Researcher: The target is Immunity protein 50 from Bacteroidota, possibly just one domain of it: MNFENFYWHDAIIKNIVINRNSPGIKDEIEIEIIFPNNNERVNFIFEGVYWVKMNLNFGIIADESILQAHLLKKDDKDLINLCSLWKGNVSSVELNVYEILLNSTGGKIKIIARRFKVDKL

The starting antibody Fv is: VH: DVQLQESGPSLVKPSQTLSLTCSVTGDSITNGFWSWIRKFPGNRLEYMGFVLDEEHIFYNPSLKSRISITRDTSKNQYYLDLNSVTTEDTATYYCANTVFGYWGQGTLVTVSA VL: DIVLTQSPATLSVTPGNSVSLSCRASQSIRKHLHWYQQKSHESPRLLIKYASTLQSGIPSRFSGSGSGTDFTLSINSVETEDFGMYFCQQSHNAHRTFGGGTKLEIK

This is the structural model for those sequences.
Amino acid sequence: MNFENFYWHDAIIKNIVINRNSPGIKDEIEIEIIFPNNNERVNFIFEGVYWVKMNLNFGIIADESILQAHLLKKDDKDLINLCSLWKGNVSSVELNVYEILLNSTGGKIKIIARRFKVDKL
Amino acid sequence: DVQLQESGPSLVKPSQTLSLTCSVTGDSITNGFWSWIRKFPGNRLEYMGFVLDEEHIFYNPSLKSRISITRDTSKNQYYLDLNSVTTEDTATYYCANTVFGYWGQGTLVTVSA
Amino acid sequence: DIVLTQSPATLSVTPGNSVSLSCRASQSIRKHLHWYQQKSHESPRLLIKYASTLQSGIPSRFSGSGSGTDFTLSINSVETEDFGMYFCQQSHNAHRTFGGGTKLEIK
């Protein structure tokens, strides 16, 4: 399953869930998305999350649409910094850098995690 | 209360670089789309581009070879450089955050020999 | 490029009457359409965002409708301060574009 192959442009974020009930055991972020091409409603589940940054803007009456989303290369500065700080804690773990740019509000979501999966709703 | 103000020269010679500054008070430029827009004689508006951050800057394709938009978050300012100008670049230049409806007052730039 | 075609180019109206201004997109932009007013010697003023959402501080006589390719700005009971230029603008993609404008003038 390839992160880059989804129809990200103009997809709408409906919900974001950060579950902290089992820290270190089940570190997940869920993003519920409606895709524009077929109105398919899906839940993206990022598993094994080590780092997240969200710059979100609120107070606008609008659907939160996506401008673009990418799987970033392994030379990403946040990934390098994370690996430098955690050394042995992440040395045996292969991490991916997911980036989502938000069109409606001008926000950003970046997630460094082991993998993602998709559940259709 | 958010305020945007354009500053820079009002007269630029052909082939030179047009450089403008947008100073922002009342909000931080670290988030959102910070844009440059120009209005030509005859009331035609053109969206020139925006900066989201240093890694995400978007330009109007017709300007891509000549335009640069940058920011300095410590001064809460962002900038327009438009290279190799011609008389067709004569316009009123606005800085704006269009998502929130924030606009500067506009500055007329005339390109003339 | 997503082209926005505004019509009519000029609309003459007697104050107190109602008007509708049209904006047509060259492809679907869903609801990513915004309306601006610009009076002489002023900066553009956001009226309607996302096709139908009234911006804070804008009088309720302004309304917007449409989705996809066809959009309308309506002004109920035009007042003398409403005369000026009206522009639509799309934010469907990173390459934002404006319509050519409609001039609203006194009849």

Where does it sit?

Modeller: Across a patch of strands and loops. The heavy chain covers Leu67, Leu101 and Gly106, with Glu99 and Lys108 alongside. The light chain meets His9, Asp10 and the Ile60 to Ala62 loop, and both reach Asn103. H: and L: mark the antibody's chains, numbered sequentially, and unprefixed residues are the target's. All structures and binding effects here are predictions from computed interfaces, not measurements.

Researcher: The first mutant is H:Asp53Phe/L:Thr53Val/L:Ala94Leu. The aspartate forms a salt bridge with Lys108, the threonine rests on Ile61, and the alanine grazes Leu67. How does it fare?

Modeller: It ranks worse than the start, which remains the incumbent, and has no reliable pose. Losing the charge partner for Lys108 is a plausible cost, though the three swaps can't be separated.

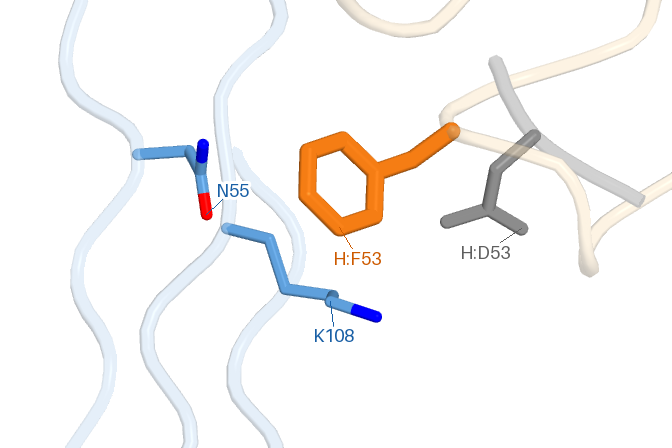
H:Asp53Phe beside Asn55 and Lys108, with the old side chain gray, the new one orange and target residues blue. In every panel, a dashed line is a polar contact in that particular model; only those that persist from model to model count as bonds in the text.

Researcher: What about H:Leu52Trp/H:His56Asn/L:Tyr50His? Both heavy residues touch Leu101, and H:His56 hydrogen-bonds to Glu99. The tyrosine lies against Ile60, Ala62 and Ser104, bonding to the Ser104 backbone.

Modeller: This ranks far better and becomes the incumbent. H:Trp52 spans Leu67, Leu101 and Gly106, H:Asn56 preserves both histidine contacts, and L:His50 keeps only Ala62 and Ser104. A broad ring may cover the hydrophobic patch more fully, but no swap earns the credit alone.

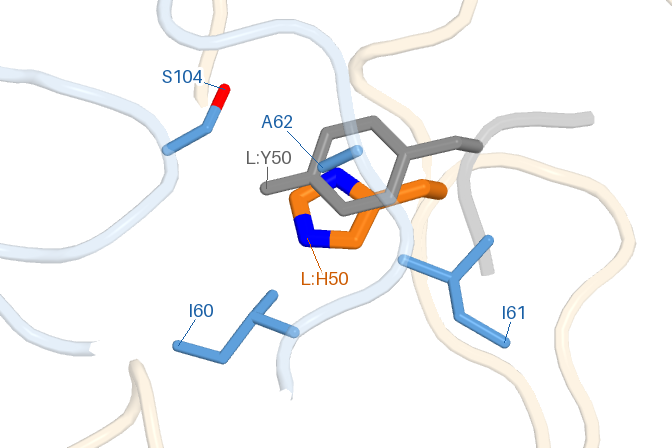
L:Tyr50His with Ile60, Ile61, Ala62 and Ser104.

Researcher: Next is L:Thr53Ser/L:Asn93Arg. The threonine touches Ile61, while the asparagine only brushes His9 and Leu67.

Modeller: Far worse, with no dependable placement on the target. Serine lacks a methyl group that may pack against Ile61, and a long, charged arginine may fit poorly near His9 and Leu67.

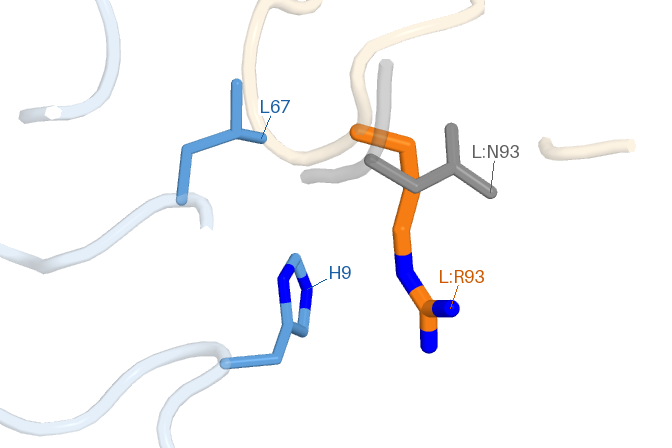
L:Asn93Arg near His9 and Leu67.

Researcher: And L:Ser91Gly/L:Arg96Ala? Both original residues hydrogen-bond to Asn103, the serine through its backbone.

Modeller: The pair ranks far worse. Glycine retains the backbone bond, but alanine makes no steady contact. L:His92 gains a backbone bond to Asn103 and stops packing on His9. The missing arginine bond, a looser loop, or both could be responsible.

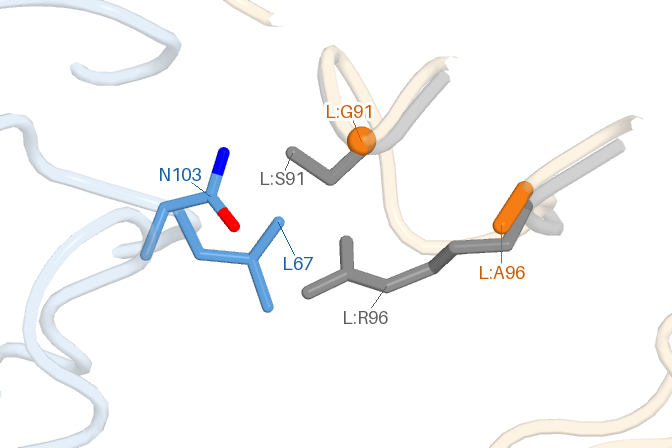
L:Ser91Gly/L:Arg96Ala with Leu67 and Asn103.

Researcher: Take H:Trp52Phe/L:Thr53Glu/L:Arg96Tyr, replacing the ring over Leu67, Leu101 and Gly106, the Ile61 contact, and an Asn103 partner.

Modeller: That mutant falls far below the incumbent, and its pose is too uncertain to read. Phenylalanine keeps an aromatic ring, so I suspect the charge beside nonpolar Ile61 or the lost arginine more.

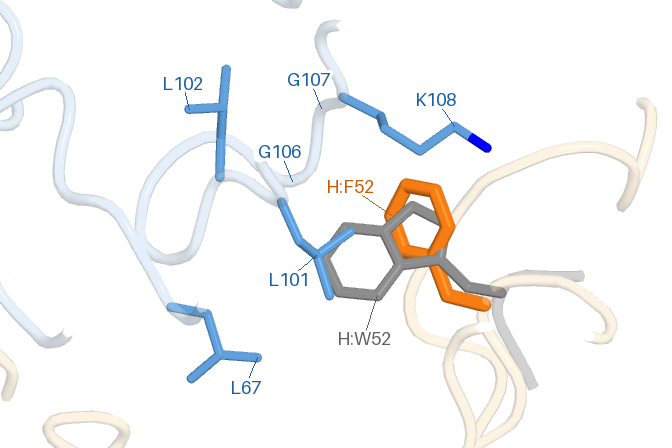
H:Trp52Phe among Leu67, Leu101, Leu102 and Gly106 to Lys108.

Researcher: How about H:Trp52Tyr/L:His92Ser/L:Arg96Asn? Besides the same tryptophan and arginine, it changes a histidine that packs on His9 and Asp10 and bonds to His9 through its backbone.

Modeller: It ranks about level, so the incumbent stays. H:Tyr52 touches Leu101, Gly106 and Lys108 and hydrogen-bonds to the Gly106 and Gly107 backbone. L:Ser92 makes backbone bonds to His9 and Asn103, while L:Asn96 has no steady partner. H:Phe33 picks up Leu67 and Leu101. The arginine can evidently go in this combination, perhaps because gains elsewhere offset it.

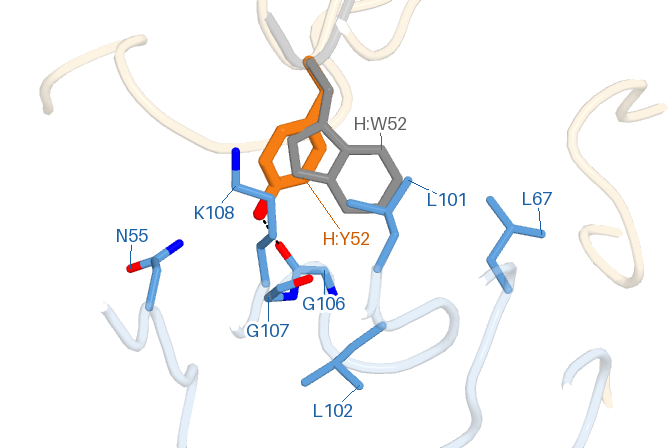
H:Trp52Tyr with Asn55, Leu67, Leu101, Leu102 and Gly106 to Lys108.

Researcher: Now L:Arg30Leu/L:Ser91Pro/L:Arg96Ser. L:Arg30 forms a salt bridge with Asp10 and touches Ile12, and the other two bond to Asn103.

Modeller: The ranking is far worse, and no trustworthy pose emerges. Leucine can't pair with an acid, proline restricts the backbone, and serine lacks arginine's reach. Any of these might undermine the light chain's polar contacts.

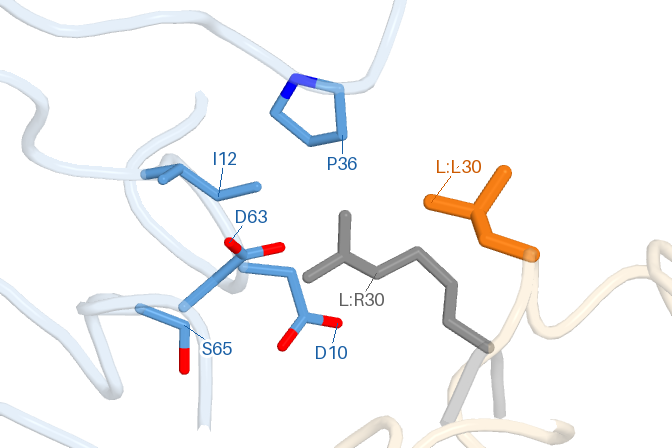
L:Arg30Leu with Asp10, Ile12, Pro36, Asp63 and Ser65.

Researcher: What happens with L:His92Leu/L:Asn93Asp? The histidine sits against His9 and Asp10, with its backbone bond to His9, and the asparagine skims His9 and Leu67.

Modeller: It ranks better, and both swaps carry forward. L:Leu92 keeps the histidine's contacts and adds a backbone bond to Asn103. L:Asp93 still makes only glancing contact. The loop may sit more favorably, though either swap could be the cause.

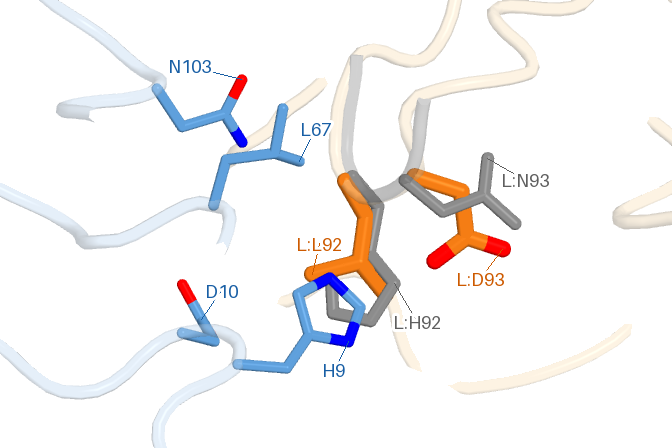
L:His92Leu/L:Asn93Asp with His9, Asp10, Leu67 and Asn103.

Researcher: Then H:Phe100Leu/L:Arg96Thr, where the phenylalanine packs against Asn57 and Ile60 and the arginine bonds to Asn103?

Modeller: Worse than the incumbent. Leucine hardly reaches Ile60, and threonine has no lasting contact. H:Phe33 gains Leu67 and Leu101, but that apparently doesn't make up for the losses. The loop around Ile60 may need a ring's reach.

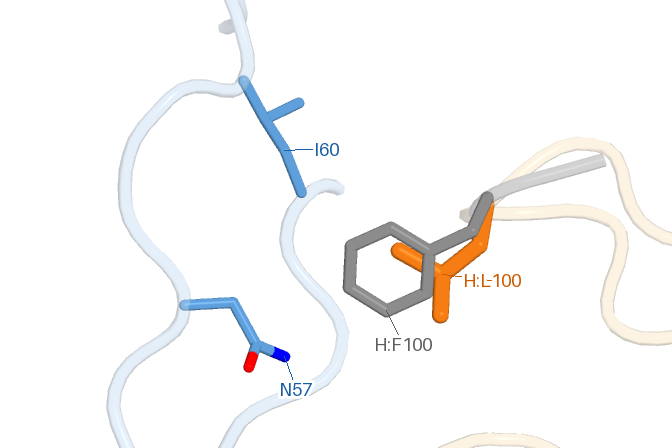
H:Phe100Leu beside Asn57 and Ile60.

Researcher: Consider L:Asp93Tyr/L:Ala94Trp. The aspartate is just within reach of His9 and Leu67, and the alanine now packs on Leu67.

Modeller: This one ranks worse. Yet L:Tyr93 packs on His9, and L:Trp94 reaches Leu67, Gln68 and Leu101, hydrogen-bonding to Gln68. The added contacts don't explain the drop. Two bulky rings might strain the loop, or the aspartate's charge might matter.

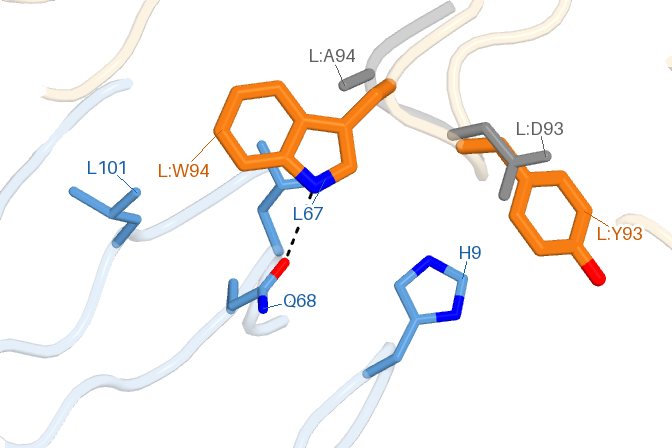
L:Asp93Tyr/L:Ala94Trp with His9, Leu67, Gln68 and Leu101.

Researcher: And H:Trp52Phe/H:Thr98Leu? The tryptophan currently covers Leu101, Leu102 and Gly106, and the threonine has no steady target contact.

Modeller: The mutant ranks better and takes over as incumbent. H:Phe52 lies against Leu101, Gly106, Gly107 and Lys108. H:Phe33 adds Leu67 and Leu101, and H:Asn31 adds Asn55. The smaller ring may let its neighbors settle, although H:Leu98, still off the target, could help indirectly by shaping its loop. The result also suggests that phenylalanine wasn't the main problem in the earlier mutant carrying it.

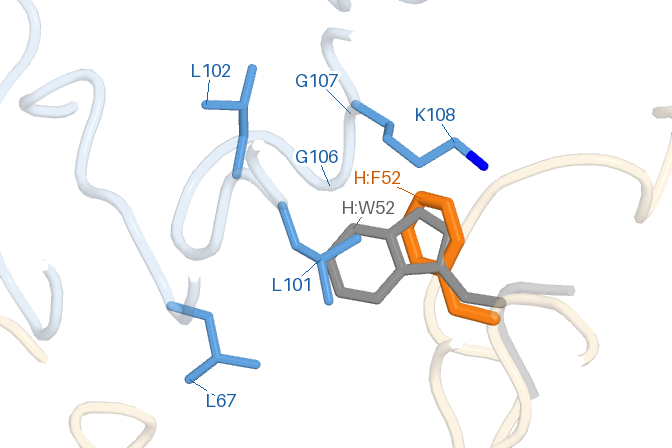
H:Trp52Phe against Leu67, Leu101, Leu102 and Gly106 to Lys108.

Researcher: Next comes H:Phe50Tyr/H:Glu55Ala/H:Asn56Phe. The phenylalanine rests on Leu67 and the glutamate grazes Glu99. The asparagine hydrogen-bonds to Gln68 and Glu99 and touches Leu101.

Modeller: It ranks worse. H:Phe56 touches Gln68, His70, Glu99, Leu101 and Lys108 but makes neither hydrogen bond. H:Ala55 still grazes Glu99, H:Tyr50 only skims Leu67 and Leu101, and L:Ala94 loses Leu67. Wider packing seems a poor trade for those bonds and the close fit around Leu67.

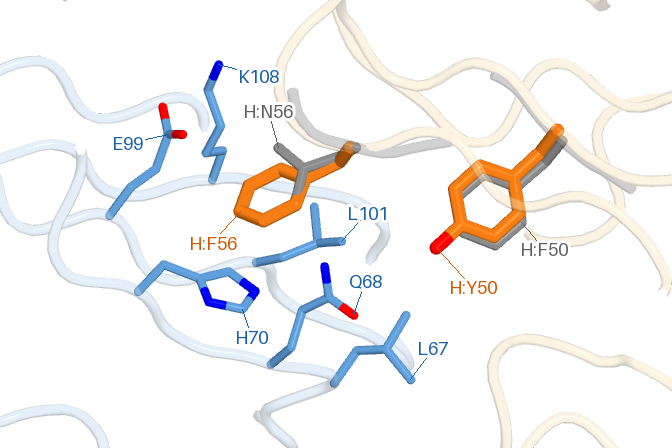
H:Phe50Tyr/H:Asn56Phe with Leu67, Gln68, His70, Glu99, Leu101 and Lys108.

Researcher: What of L:Leu92His/L:His95Leu? The leucine packs on His9 and Asp10, with backbone bonds to His9 and Asn103. L:His95 has no stable contact.

Modeller: The ranking is essentially unchanged, and the incumbent stands. L:His92 keeps only the backbone bond to His9, and L:Leu95 stays off the target. Position 92 looks tolerant, which cautions against crediting its leucine alone for the earlier gain.

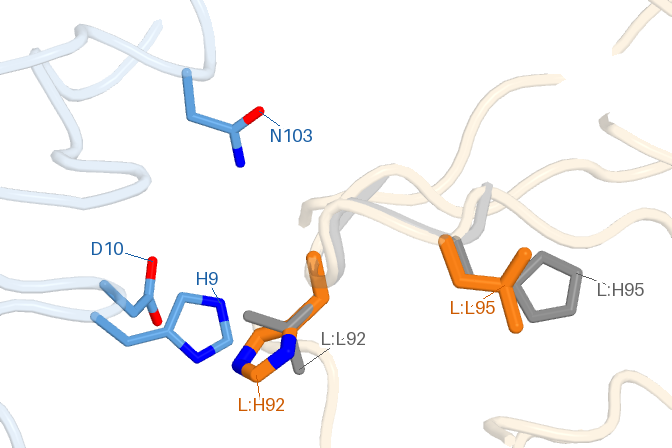
L:Leu92His/L:His95Leu with His9, Asp10 and Asn103.

Researcher: Now L:Arg30Phe/L:His32Leu/L:Ala94Tyr. The arginine bridges to both Asp10 and Asp63, the histidine hydrogen-bonds to Asp10, and the alanine touches Leu67.

Modeller: That ranks far worse. L:Phe30 packs on Asp10 and Pro36, while L:Leu32 barely meets Ser65 and Asn103. L:Tyr94 keeps Leu67, but H:Phe50 loses it. The likely cost is giving an acidic patch nonpolar neighbors in place of its charged and hydrogen-bonding partners.

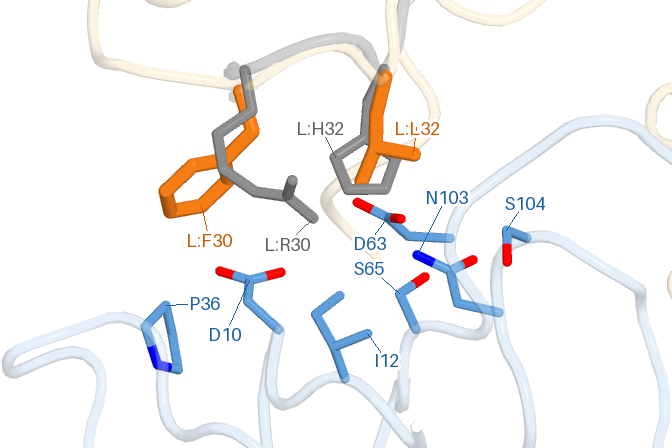
L:Arg30Phe/L:His32Leu with target residues including Asp10, Pro36, Asp63, Ser65 and Asn103.

Researcher: How does L:Thr53Gln/L:Leu92His/L:Arg96Tyr do? The threonine touches Ile61, the leucine meets His9, Asp10 and Asn103, and the arginine bonds to Asn103.

Modeller: It drops far down the ranking. L:Gln53 still packs on Ile61, L:His92 holds only His9, and L:Tyr96 merely brushes Asn103. H:Phe33 loses Asn103 and H:Phe52 loses Gly106, though H:Val99 gains it. Since histidine at 92 is tolerated elsewhere, I suspect the tyrosine disturbs the fit around Asn103, without excluding the glutamine.

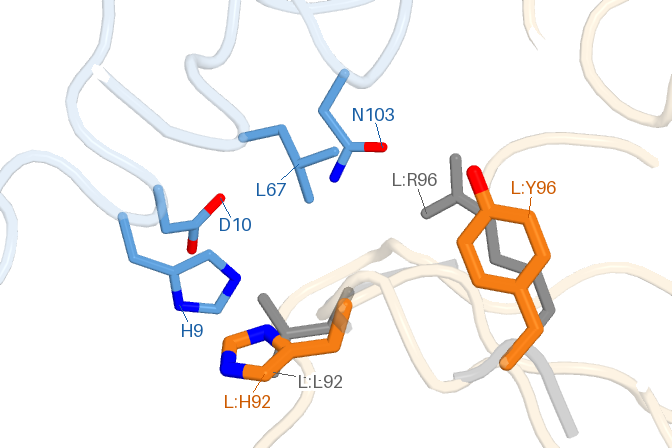
L:Leu92His/L:Arg96Tyr with His9, Asp10, Leu67 and Asn103.

Researcher: And H:Phe33Ser/H:Phe100Ser? The first ring touches Leu67, Leu101, Leu102, Asn103 and Gly106, and the second Asn57 and Ile60.

Modeller: Far worse, without a credible pose. Small polar serines probably leave both packing surfaces uncovered, though I can't say which loss matters more.

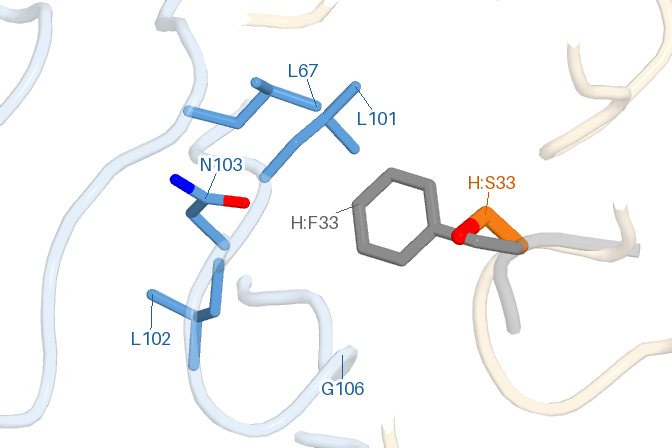
H:Phe33Ser with Leu67, Leu101, Leu102, Asn103 and Gly106.

Researcher: What about H:Phe50Tyr/L:His32Ser/L:Arg96Phe? These residues contact Leu67, Asp10 and Asn103 respectively, the latter two by hydrogen bonds.

Modeller: The mutant ranks far worse, and its placement is unresolved. Serine may be too short for Asp10, phenylalanine's ring can't replace the arginine's bond, and a hydroxyl may be unwelcome beside Leu67.

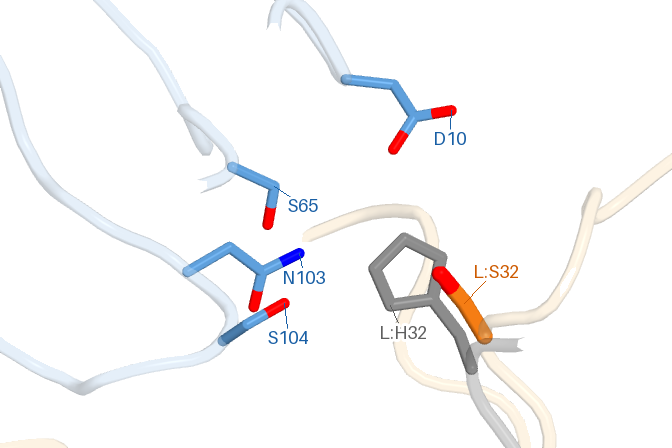
L:His32Ser with Asp10, Ser65, Asn103 and Ser104.

Researcher: Which design comes out best overall?

Modeller: The incumbent, carrying H:Leu52Phe/H:His56Asn/H:Thr98Leu/L:Tyr50His/L:His92Leu/L:Asn93Asp. It ranks far better than the start and has a confidently predicted interface, in which L:Asp93 hydrogen-bonds to His9 and L:His50 to the Ile61 backbone. Its sequence is: VH: DVQLQESGPSLVKPSQTLSLTCSVTGDSITNGFWSWIRKFPGNRLEYMGFVFDEENIFYNPSLKSRISITRDTSKNQYYLDLNSVTTEDTATYYCANLVFGYWGQGTLVTVSA VL: DIVLTQSPATLSVTPGNSVSLSCRASQSIRKHLHWYQQKSHESPRLLIKHASTLQSGIPSRFSGSGSGTDFTLSINSVETEDFGMYFCQQSLDAHRTFGGGTKLEIK

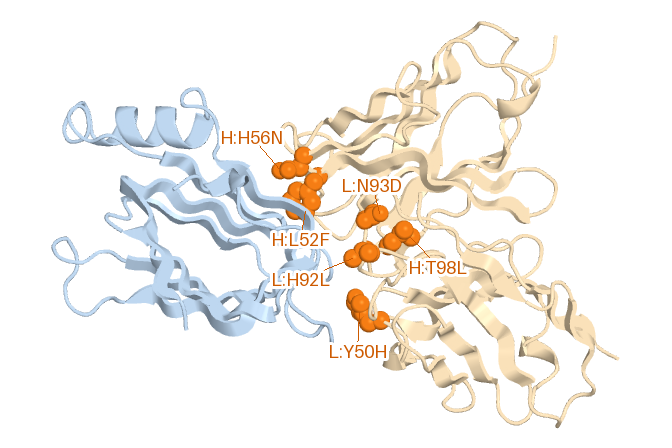
The final complex, with the target pale blue, the binder pale orange and side chains that differ from the start as orange spheres.

Researcher: So what does this target want from a binder?

Modeller: The predictions favor aromatic packing with specific polar partners around it, though the grouped swaps make each assignment an inference. Phenylalanines at H:33, H:50 and H:52 cover the surface from Leu67 and Leu101 to Gly106, and another at H:100 meets Asn57 and Ile60. Asp10 and Asp63 suit a positive charge at L:30, with a hydrogen-bonding histidine at L:32 for Asp10. Lys108 suits an acid at H:53, and Gln68 and Glu99 a compact amide at H:56.

Asn103 takes backbone bonds from L:91 and L:92, with arginine the safest choice at L:96: one mutant without it holds level, and the others rank worse. L:92 accepts varied side chains, while threonine remains the best-supported residue at L:53, beside Ile61. The predictions argue against shrinking the rings at H:33 and H:100, putting bulky residues at L:93 and L:94, and trading salt bridges or hydrogen bonds for extra nonpolar contact.